The target was an iron(III) ABC transporter ATP-binding protein from Eubacteriales.

Target sequence: MIRLENLEVSINKSEIIKGVSFHVNKGDFVGLIGPNGSGKSTILKTIYKLIDKKCGAIYINGKEIDSISIKSMARELAVVNQFNQYNFSFKVKDIVLMGRNPYKRTFQLDNKEDYDIVREALEKVNMLEYKDRDFLNLSGGEKQRVLLARALAQKTEILLLDEPTNHLDIKYQIEIMNIVKELNITVLAALHDMNLVSAYCNKVYMIDKGKVVYGGETKEVLTPKNIKDVFGVECEIGENSKGHITINFLF

Starting binder sequence: MEVLIAIDKASNQALLAVEFDDGRRFFYDARVVGNRLELLQQNASVDVDFEKARVIDFTSDDPENYESSREKLRGQEVTLTVSESQ

Predicted structure:
């Protein structure tokens, strides 16, 4: 689904991504974790063409992204990013309808199919009754669910999550992750909570200083050694009643 | 036709909102490139006369500023030229 080969990215002549290679297979839920400033979000933004790569290759379904138009890319993958605070008074349904833009010409009217998809997307995130509400007046958790619904309206096989749980109470973080997990689609997510990674991701890559330091099956990567090497913190590994490993940080 | 452009000046990300006289509304995520908006998720760019369009900063915390800006845009003529990219 997604393959990176020796990706390098520079921003303002500063090298941020320094030769990153990894892949995401169909049906995978892959986590990217690492310290702040390690390059997780830069990697995602380069995949969805917000930032230009310096060199290397990114393949989406076997096609290199430089051969894929922005509109075609938006039909292959959708993004939920960390810019979740619009300071504008828009109706919820209008925000979700933006997810239909890749399927229409500029200023082409929405059709019945578009409205049906928007209704379905809002149902999946439990926000249908709010369709006529002002987005500005929603809670942070409700806003994030609306932004997820907009991504769902794109009807893509791949979903990128760029820190989708930031600034949310734990209840809303779990709600968003559960909705995404139940979609059973291919996911690449930049996350900072290792216990969310353990609960939802089957594979994880640890990014440090613009490089992949560890990667593989979540249970094999999330170890006290690797966490200390990358994050500089001590922890113990447990297991909860659902069989997920738990990371218990030592203070 | 009413046109609102909301810009995050730190990232040059923008939102283009257009409302036609018959109530049809269109919203596009965009990026500011020179005097144009490149529409994200589209193969298109839009020329905008930024002097005639209402431009507001995404980082504004003032909801009254947004509501006042929307009312001031009503009734202004703004010409948009759409250019499709290859």
């Amino acid at each position: 689904m997604i393959r990176l080969e020796n990706l390098e990215v520079s921003i303002n002549k500063s090298e941020i991504i320094k030769g990153v290679s990894f892949h995401v297979n169909k049906g995978d839920f892959v986590g990217l974790i690492g310290p702040n400033g390690s390059g997780k979000s830069t990697i995602l933004k380069t995949i969805y063409k917000l930032i230009d790569k310096k060199c290397g290759a990114i393949y989406i379904n076997g096609k290199e992204i430089d051969s894929i138009s922005i509109k075609s890319m938006a039909r292959e993958l959708a993004v939920v990013n960390q810019f979740n605070q619009y300071n504008f008074s828009f109706k919820v349904k209008d925000i979700v309808l933006m997810g239909r833009n890749p399927y229409k010409r500029t200023f082409q009217l929405d059709n019945k199919e578009d409205y049906d998809i928007v209704r379905e997307a809002l149902e999946k995130v439990n926000m249908l009754e709010y369709k006529d509400r002002d987005f500005l007046n929603l809670s942070g958790g409700e806003k994030q669910r609306v932004l997820l619904a907009r991504a769902l309206a794109q009807k893509t096989e791949i979903l990128l999550l760029d820190e989708p749980t930031n600034h949310l109470d734990i209840k809303y973080q779990i709600e968003i992750m559960n909705i995404v997990k139940e979609l059973n689609i291919t996911v690449l997510a930049a996350l900072h909570d290792m216990n969310l990674v353990s609960a939802y991701c089957n594979k994880v890559y640890m990014i440090d200083k613009g490089k992949v330091v560890y990667g593989g099956e979540t249970k094999e990567v999330l170890t006290p050694k690797n966490i200390k090497d990358v994050f500089g913190v001590e922890c113990e590994i447990g297991e909860n009643s659902k069989g997920h490993i738990t990371i218990n940080f030592l203070f | 036709m009413e046109v609102l452009i909301a810009i995050d000046k730190a990232s040059n990300q923008a939102l283009l909102a257009v409302e036609f006289d018959d109530g049809r509304r269109f919203f596009y995520d965009a990026r500011v490139v020179g005097n144009r908006l490149e529409l994200l998720q589209q193969n298109a760019s839009v020329d905008v006369d930024f002097e005639k369009a209402r431009v507001i900063d995404f980082t504004s915390d003032d909801p009254e500023n947004y509501e006042s800006s929307r009312e001031k845009l009503r009734g202004q003529e703004v010409t948009l030229t759409v250019s499709e990219s290859q």

All structures and mutation effects described here were predicted computationally, not measured.

## Variant 1: Val18→Leu

Val18, on the binder's second strand, lay against target Phe107. Mutating it to leucine left predicted affinity about the same, and the parent sequence was kept. Leucine reached the same ring while binder Phe20 lost touch with it, so the extra bulk may simply have traded one contact for another.

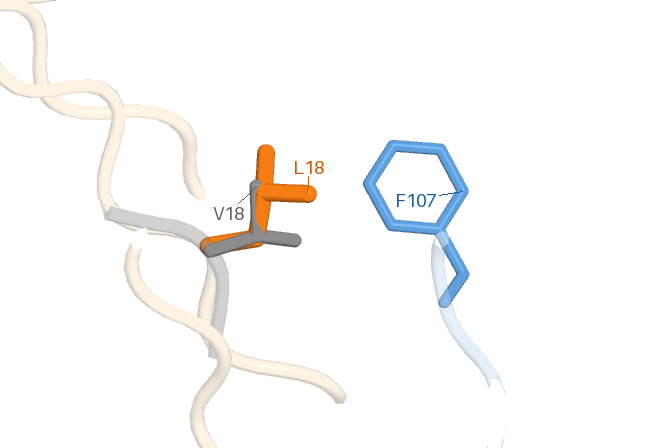
Val18→Leu beside target Phe107, with the old side chain gray, the new one orange and target residues blue. Only one of the repeated predictions is pictured each time, with dashes for its possible hydrogen bonds; some don't hold up in repeat predictions, and the text doesn't count them.

## Variant 2: Gln42→Tyr

Binder loop residue Gln42 hydrogen-bonded to target Thr106 and the backbone of Asn101. With tyrosine here, the modelled interface improved, and this variant became the parent sequence.

Tyr42 lay against target Lys71 and Lys104 through Thr106, hydrogen-bonding to that stretch of backbone and to the Thr106 side chain. The binder also shifted on the target, so the benefit may not have been purely local.

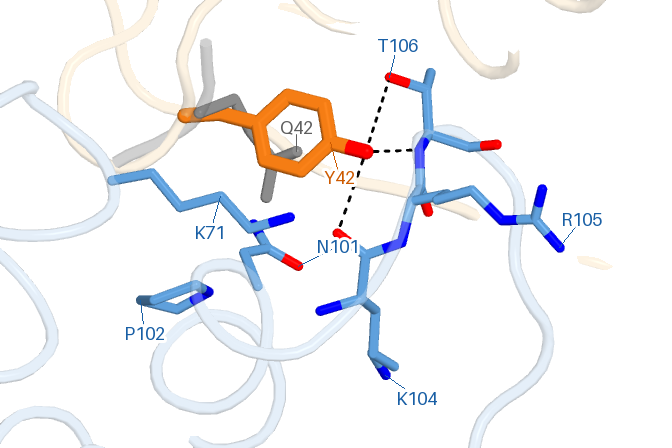
Gln42→Tyr with target Lys71, Asn101 and Lys104 through Thr106.

## Variant 3: Phe27→His and Arg31→Asn

On the binder's third strand, Phe27 touched target Phe88, Phe90, Asp94 and Met98, while Arg31 contacted target Leu50 and formed a salt bridge with Asp52. Predicted affinity decreased, and the pair was dropped.

The smaller, more polar His27 no longer reached Phe88, and Asn31 lost the salt bridge and only grazed Leu50. Either loss could have been responsible.

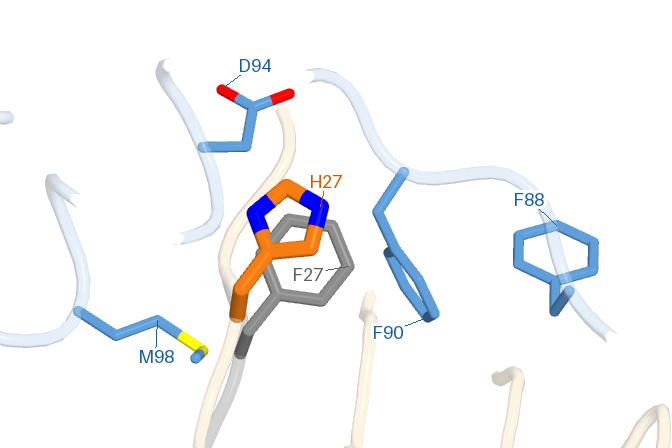
Phe27→His among target Phe88, Phe90, Asp94 and Met98.

## Variant 4: Arg31→Gly and Gln41→His

Binder Arg31 engaged target Leu50 and Asp52, and binder loop residue Gln41 rested against target Ala74 and Pro102 while hydrogen-bonding to Gln154. Together the mutations were predicted to be harmful, and neither was kept.

Gly31 made no stable contact, and His41 touched Gln154 without the hydrogen bond. Both positions gave up polar interactions, so their effects could not be separated.

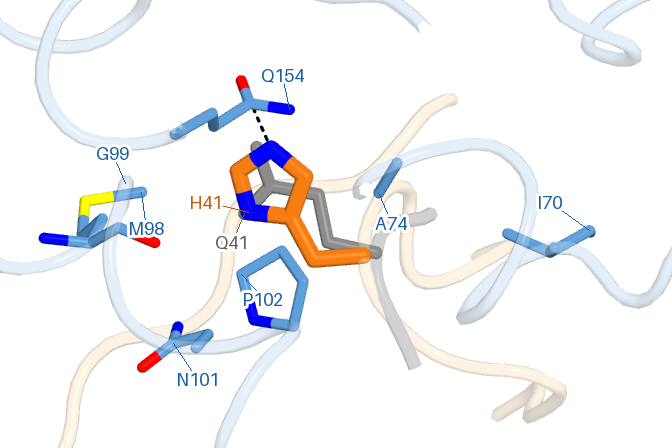
Gln41→His near target Ala74, Asn101, Pro102 and Gln154.

## Variant 5: Ser69→Gln

Ser69, in the binder's helix, touched target Thr106. The modelled interface deteriorated with glutamine, and the parent sequence stood.

Gln69 reached target Phe107 instead, while binder Lys72 lost contact with that ring and binder Tyr42 lost its hydrogen bond to the Thr106 side chain. The longer residue may have disturbed how its neighbours fitted this target loop.

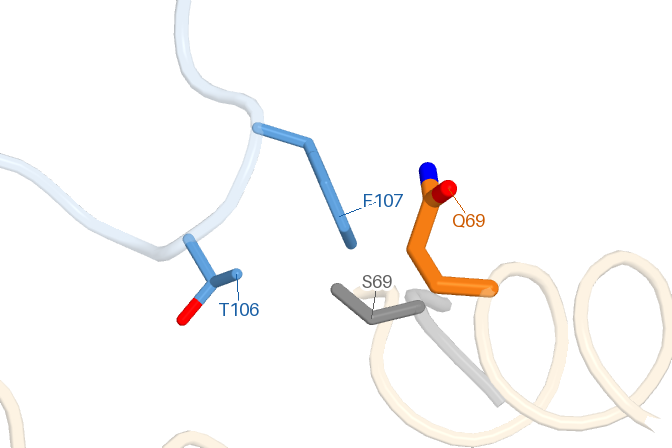
Binder Ser69→Gln beside target Thr106 and Phe107.

## Variant 6: Leu4→Asn

Leu4, on the binder's first strand, contacted target Phe88. Asparagine was predicted to be harmless but offered no gain and was not adopted. It still touched Phe88, suggesting that this contact did not require a hydrophobic side chain.

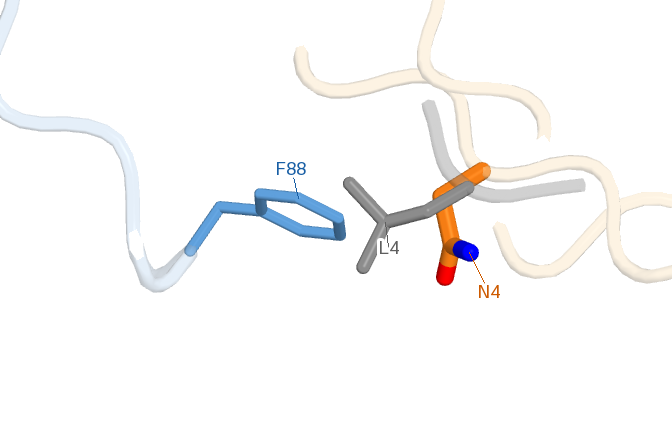
Leu4→Asn next to target Phe88.

## Variant 7: Asn65→Val

Binder helix residue Asn65 lay against target Arg105 and Thr106, hydrogen-bonding to the latter. Predicted affinity hardly moved with valine, and the parent sequence was retained.

Val65 touched both residues without the hydrogen bonds. A new salt bridge between binder Asp62 and target Arg105 may have offset the loss.

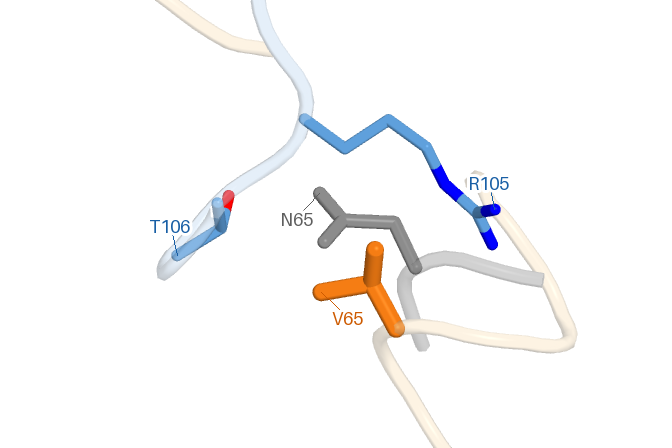
Asn65→Val with target Arg105 and Thr106.

## Variant 8: Tyr28→Val

From the binder's third strand, Tyr28 contacted target Asn101 and Thr106 and hydrogen-bonded to the Phe107 backbone. Valine decreased predicted affinity and was discarded.

Val28 only brushed target Met98 and Asn101. It probably lacked both the reach and the hydroxyl needed to engage this loop.

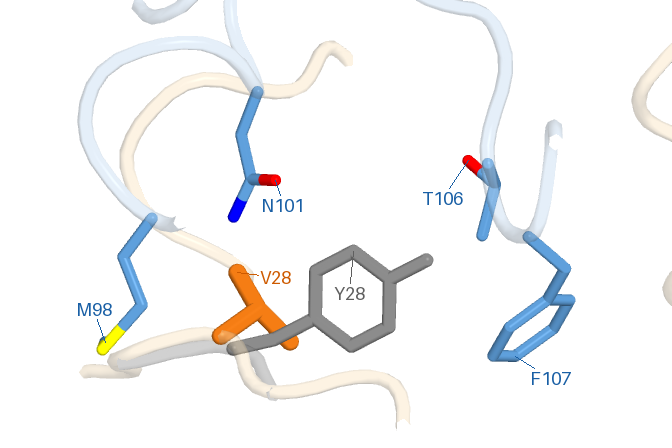
Tyr28→Val with target Met98, Asn101, Thr106 and Phe107.

## Variant 9: Leu15→Trp

Leu15, on the binder's second strand, nestled against target Tyr86 and Phe90. With tryptophan, the modelled interface deteriorated sharply, so leucine stayed.

Trp15 met target Phe83 and Tyr86 but not Phe90, and binder Phe27 lost contact with target Phe88. Although the patch was aromatic, the indole was probably too bulky to preserve the fit.

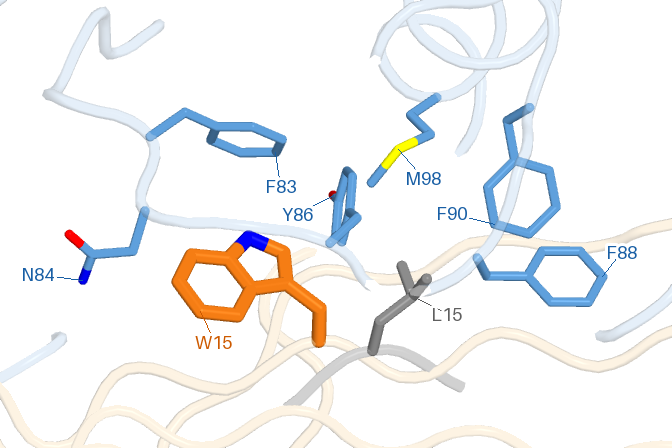
Leu15→Trp among target Phe83, Tyr86, Phe88 and Phe90.

## Variant 10: Leu15→Tyr and Phe20→Leu

Binder Leu15 touched target Tyr86 and Phe90, and Phe20, on the same binder strand, touched target Phe107. Predicted affinity decreased greatly, and neither mutation was carried forward.

Tyr15 kept both neighbours, added target Phe83 and hydrogen-bonded to Asn87, while Leu20 had no lasting contact. Binder Asp8 and Ser11 also lost hold of target Asn84. A poor fit for large rings at position 15 would agree with variant 9, although Leu20 may have contributed.

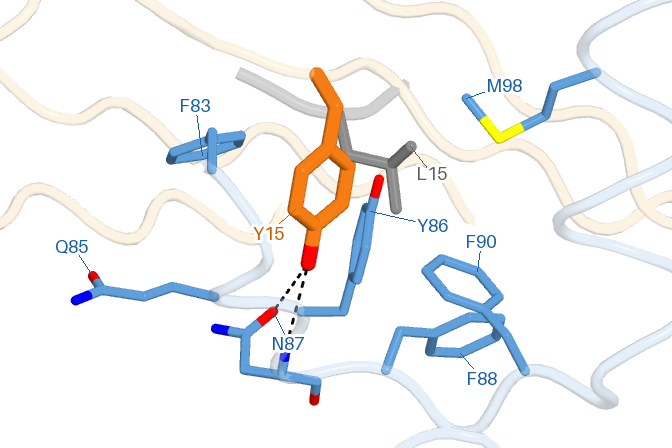
Leu15→Tyr among target Phe83, Tyr86, Asn87 and Phe90.

## Variant 11: Asp29→Leu and Asn65→Glu

Asp29, on the binder's third strand, touched target Met98 and formed a salt bridge with Arg150. Binder Asn65 contacted target Arg105 and Thr106. The combination was predicted to be very harmful and was rejected.

The binder could not be placed reliably, so its new contacts were unknown. Removing the charge partner of Arg150 was a plausible cause, but the tolerance of valine at position 65 did not rule out harm from glutamate.

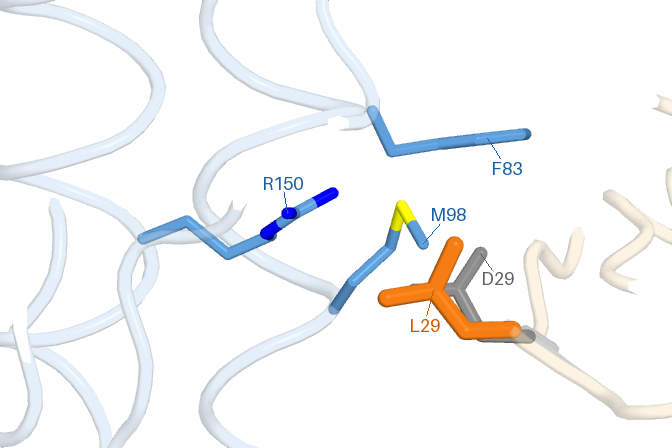
Asp29→Leu with target Phe83, Met98 and Arg150.

## Variant 12: Arg25→Gln

Arg25, also on the binder's third strand, formed a salt bridge with target Asp94 and a hydrogen bond to the Ser89 backbone. The modelled interface deteriorated on mutation to glutamine, and arginine was retained.

Shorter and uncharged, Gln25 made neither interaction and scarcely reached Asp94, which likely explained the decline.

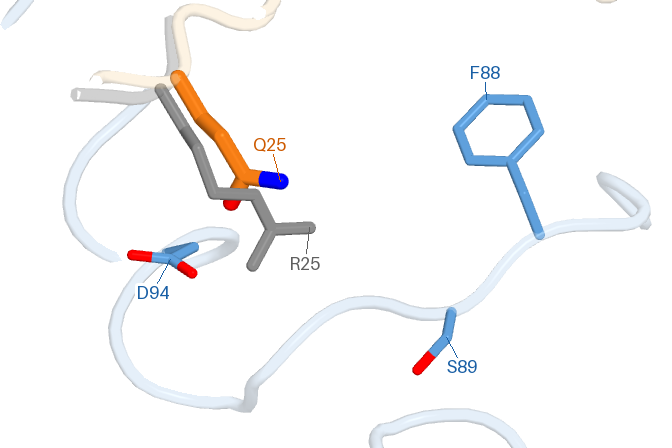
Arg25→Gln near target Phe88, Ser89 and Asp94.

## Variant 13: Tyr42→Gln and Ser69→Gln

Binder Tyr42 lay along target Lys71 and Lys104 through Thr106, and binder Ser69 also touched Thr106. With glutamine at both positions, predicted affinity increased, and this became the parent sequence.

The restored Gln42 hydrogen-bonded to the target backbone at Asn101, Lys104 and Thr106, and to the Thr106 side chain. Binder Gln69 and Phe58 both gained contact with target Phe107. Ser69→Gln had been predicted to be harmful alongside Tyr42, so its effect appeared to depend on position 42. Perhaps the more flexible Gln42 let both residues fit the same target loop.

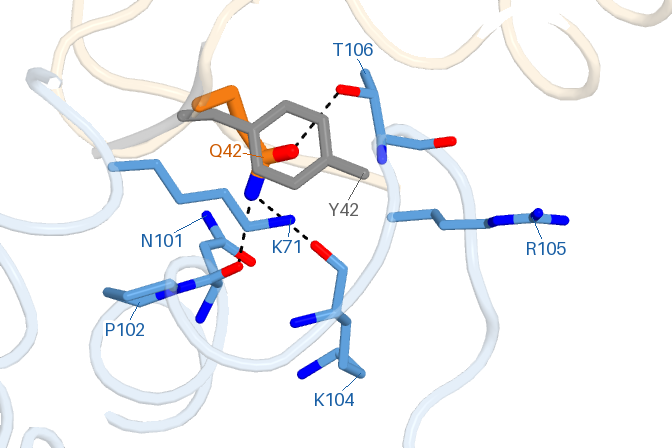
Tyr42→Gln with target Lys71, Asn101, Lys104 and Thr106.

## Variant 14: Gln13→Met and Arg31→Ser

Gln13, on the binder's second strand, touched target Leu50, as did binder Arg31, which also paired with target Asp52. A large decrease in predicted affinity followed, and both mutations were dropped.

Met13 only skimmed Leu50, and Ser31 made no consistent contact. As in variants 3 and 4, losing the arginine was a likely contributor, though it was never mutated alone.

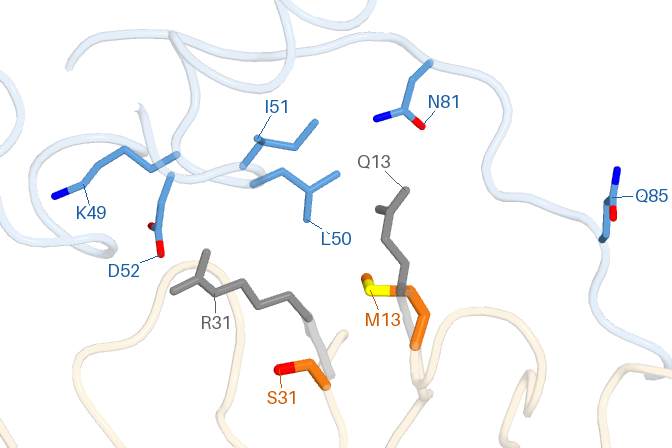
Gln13→Met and Arg31→Ser near target Leu50 and Asp52.

## Variant 15: Gln41→Tyr and Gln42→Pro

In the binder loop, Gln41 hydrogen-bonded to target Gln154, and Gln42 to target Asn101, Lys104 and Thr106. This pair was predicted to be harmful, leaving the parent sequence unchanged.

Tyr41 touched target Ile70, Ala74, Asn101 and Pro102, and Pro42 touched Thr106, but neither formed hydrogen bonds. Binder Arg31 also lost its salt bridge. The added surface contact apparently could not replace these polar interactions.

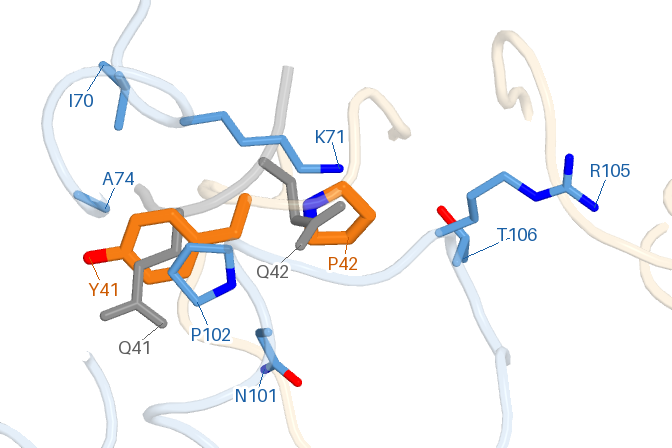
Gln41→Tyr and Gln42→Pro with target Ile70, Ala74, Pro102 and Thr106.

## Variant 16: Leu4→Asn

Binder Leu4 still lay against target Phe88 in the newer parent sequence. Asparagine again left the modelled interface about as good as before and was not kept. The Phe88 contact persisted, supporting the idea that this position was tolerant.

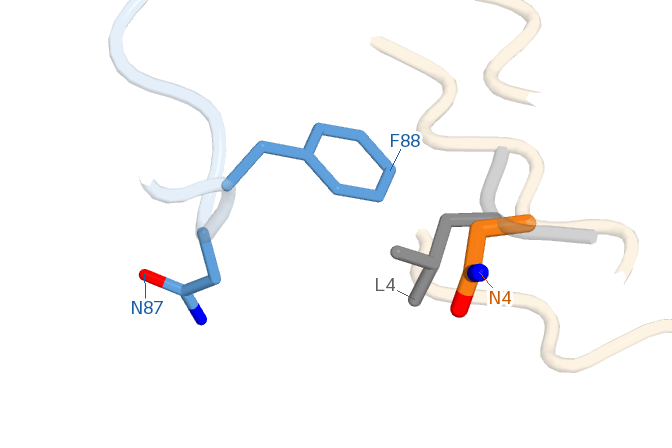
Leu4→Asn beside target Asn87 and Phe88.

## Variant 17: Ala6→Ser and Val18→Trp

Ala6, on the binder's first strand, had no stable target contact, while binder Val18 touched target Phe107. The mutations were predicted to be harmless together, with no clear benefit, and were not adopted.

Ser6 hydrogen-bonded to the backbone of target Gln85, and Trp18 stayed against Phe107. The contacts did not explain why the added bond and larger ring brought no gain.

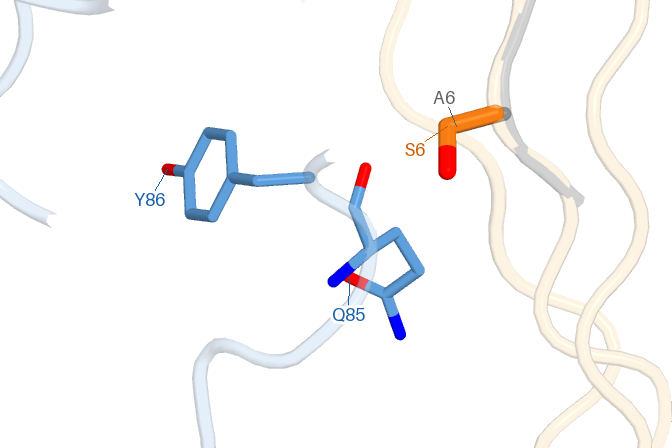
Ala6→Ser near target Gln85 and Tyr86.

## Variant 18: Gln41→Val

Binder Gln41 contacted target Ala74 and Pro102 and hydrogen-bonded to Gln154. Predicted affinity decreased steeply with valine, which was rejected.

Val41 touched target Asn101 and Pro102 but reached neither Ala74 nor Gln154. The salt bridge from binder Asp29 to target Arg150 also disappeared, suggesting that the long, polar glutamine helped position the binder beyond its own loop.

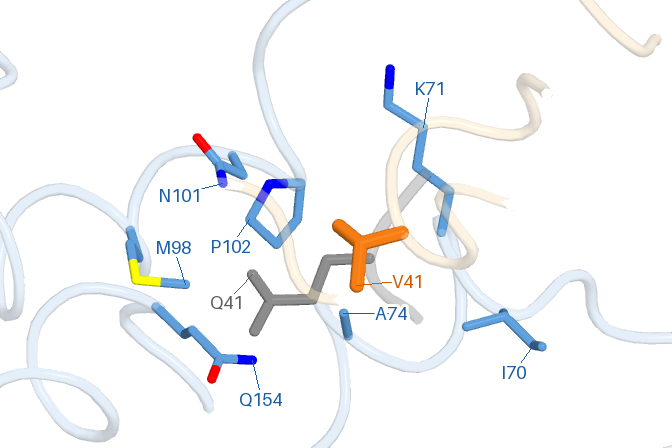
Gln41→Val near target Ala74, Asn101, Pro102 and Gln154.

## The final design and what the predictions favored

The best design was variant 13: MEVLIAIDKASNQALLAVEFDDGRRFFYDARVVGNRLELLQQNASVDVDFEKARVIDFTSDDPENYESQREKLRGQEVTLTVSESQ

Because position 42 had reverted, this design differed from the start only by binder Ser69→Gln. Its interface was modelled with confidence, and its predicted affinity was far higher than that of the starting binder.

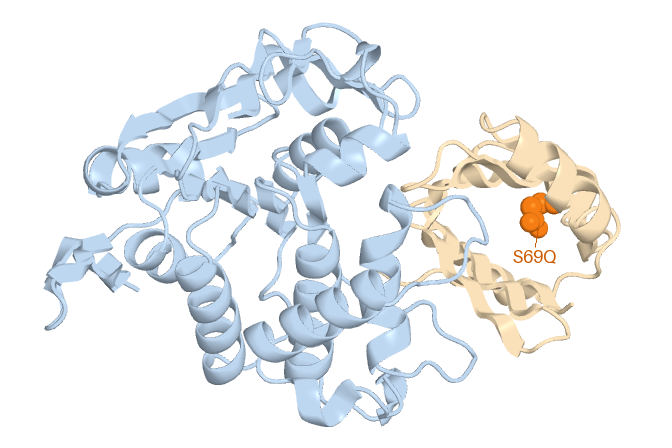
The final complex, with the target pale blue, the binder pale orange and the changed side chain, binder Gln69, as orange spheres.

The predictions favored a binder whose third strand combined aromatic and charged side chains. On it, Phe27 met target Phe88, Phe90 and Met98, and Tyr28 reached the target loop around Thr106. Binder Arg25, Asp29 and Arg31 complemented target Asp94, Arg150 and Asp52, respectively. Single mutations supported the roles of Arg25 and Tyr28, while the evidence for the others came from paired mutations.

Elsewhere on the binder, the predictions preferred a medium-sized hydrophobic leucine at position 15 and a glutamine at 41 to hydrogen-bond to target Gln154. Glutamines at both 42 and 69 best suited the target loop from Asn101 to Phe107. Binder positions 4, 18 and 65 tolerated some substitution. The changes to avoid were large rings at 15, a short side chain at 28, loss of the salt-bridging charges, replacement of Gln41, and Tyr42 combined with Gln69.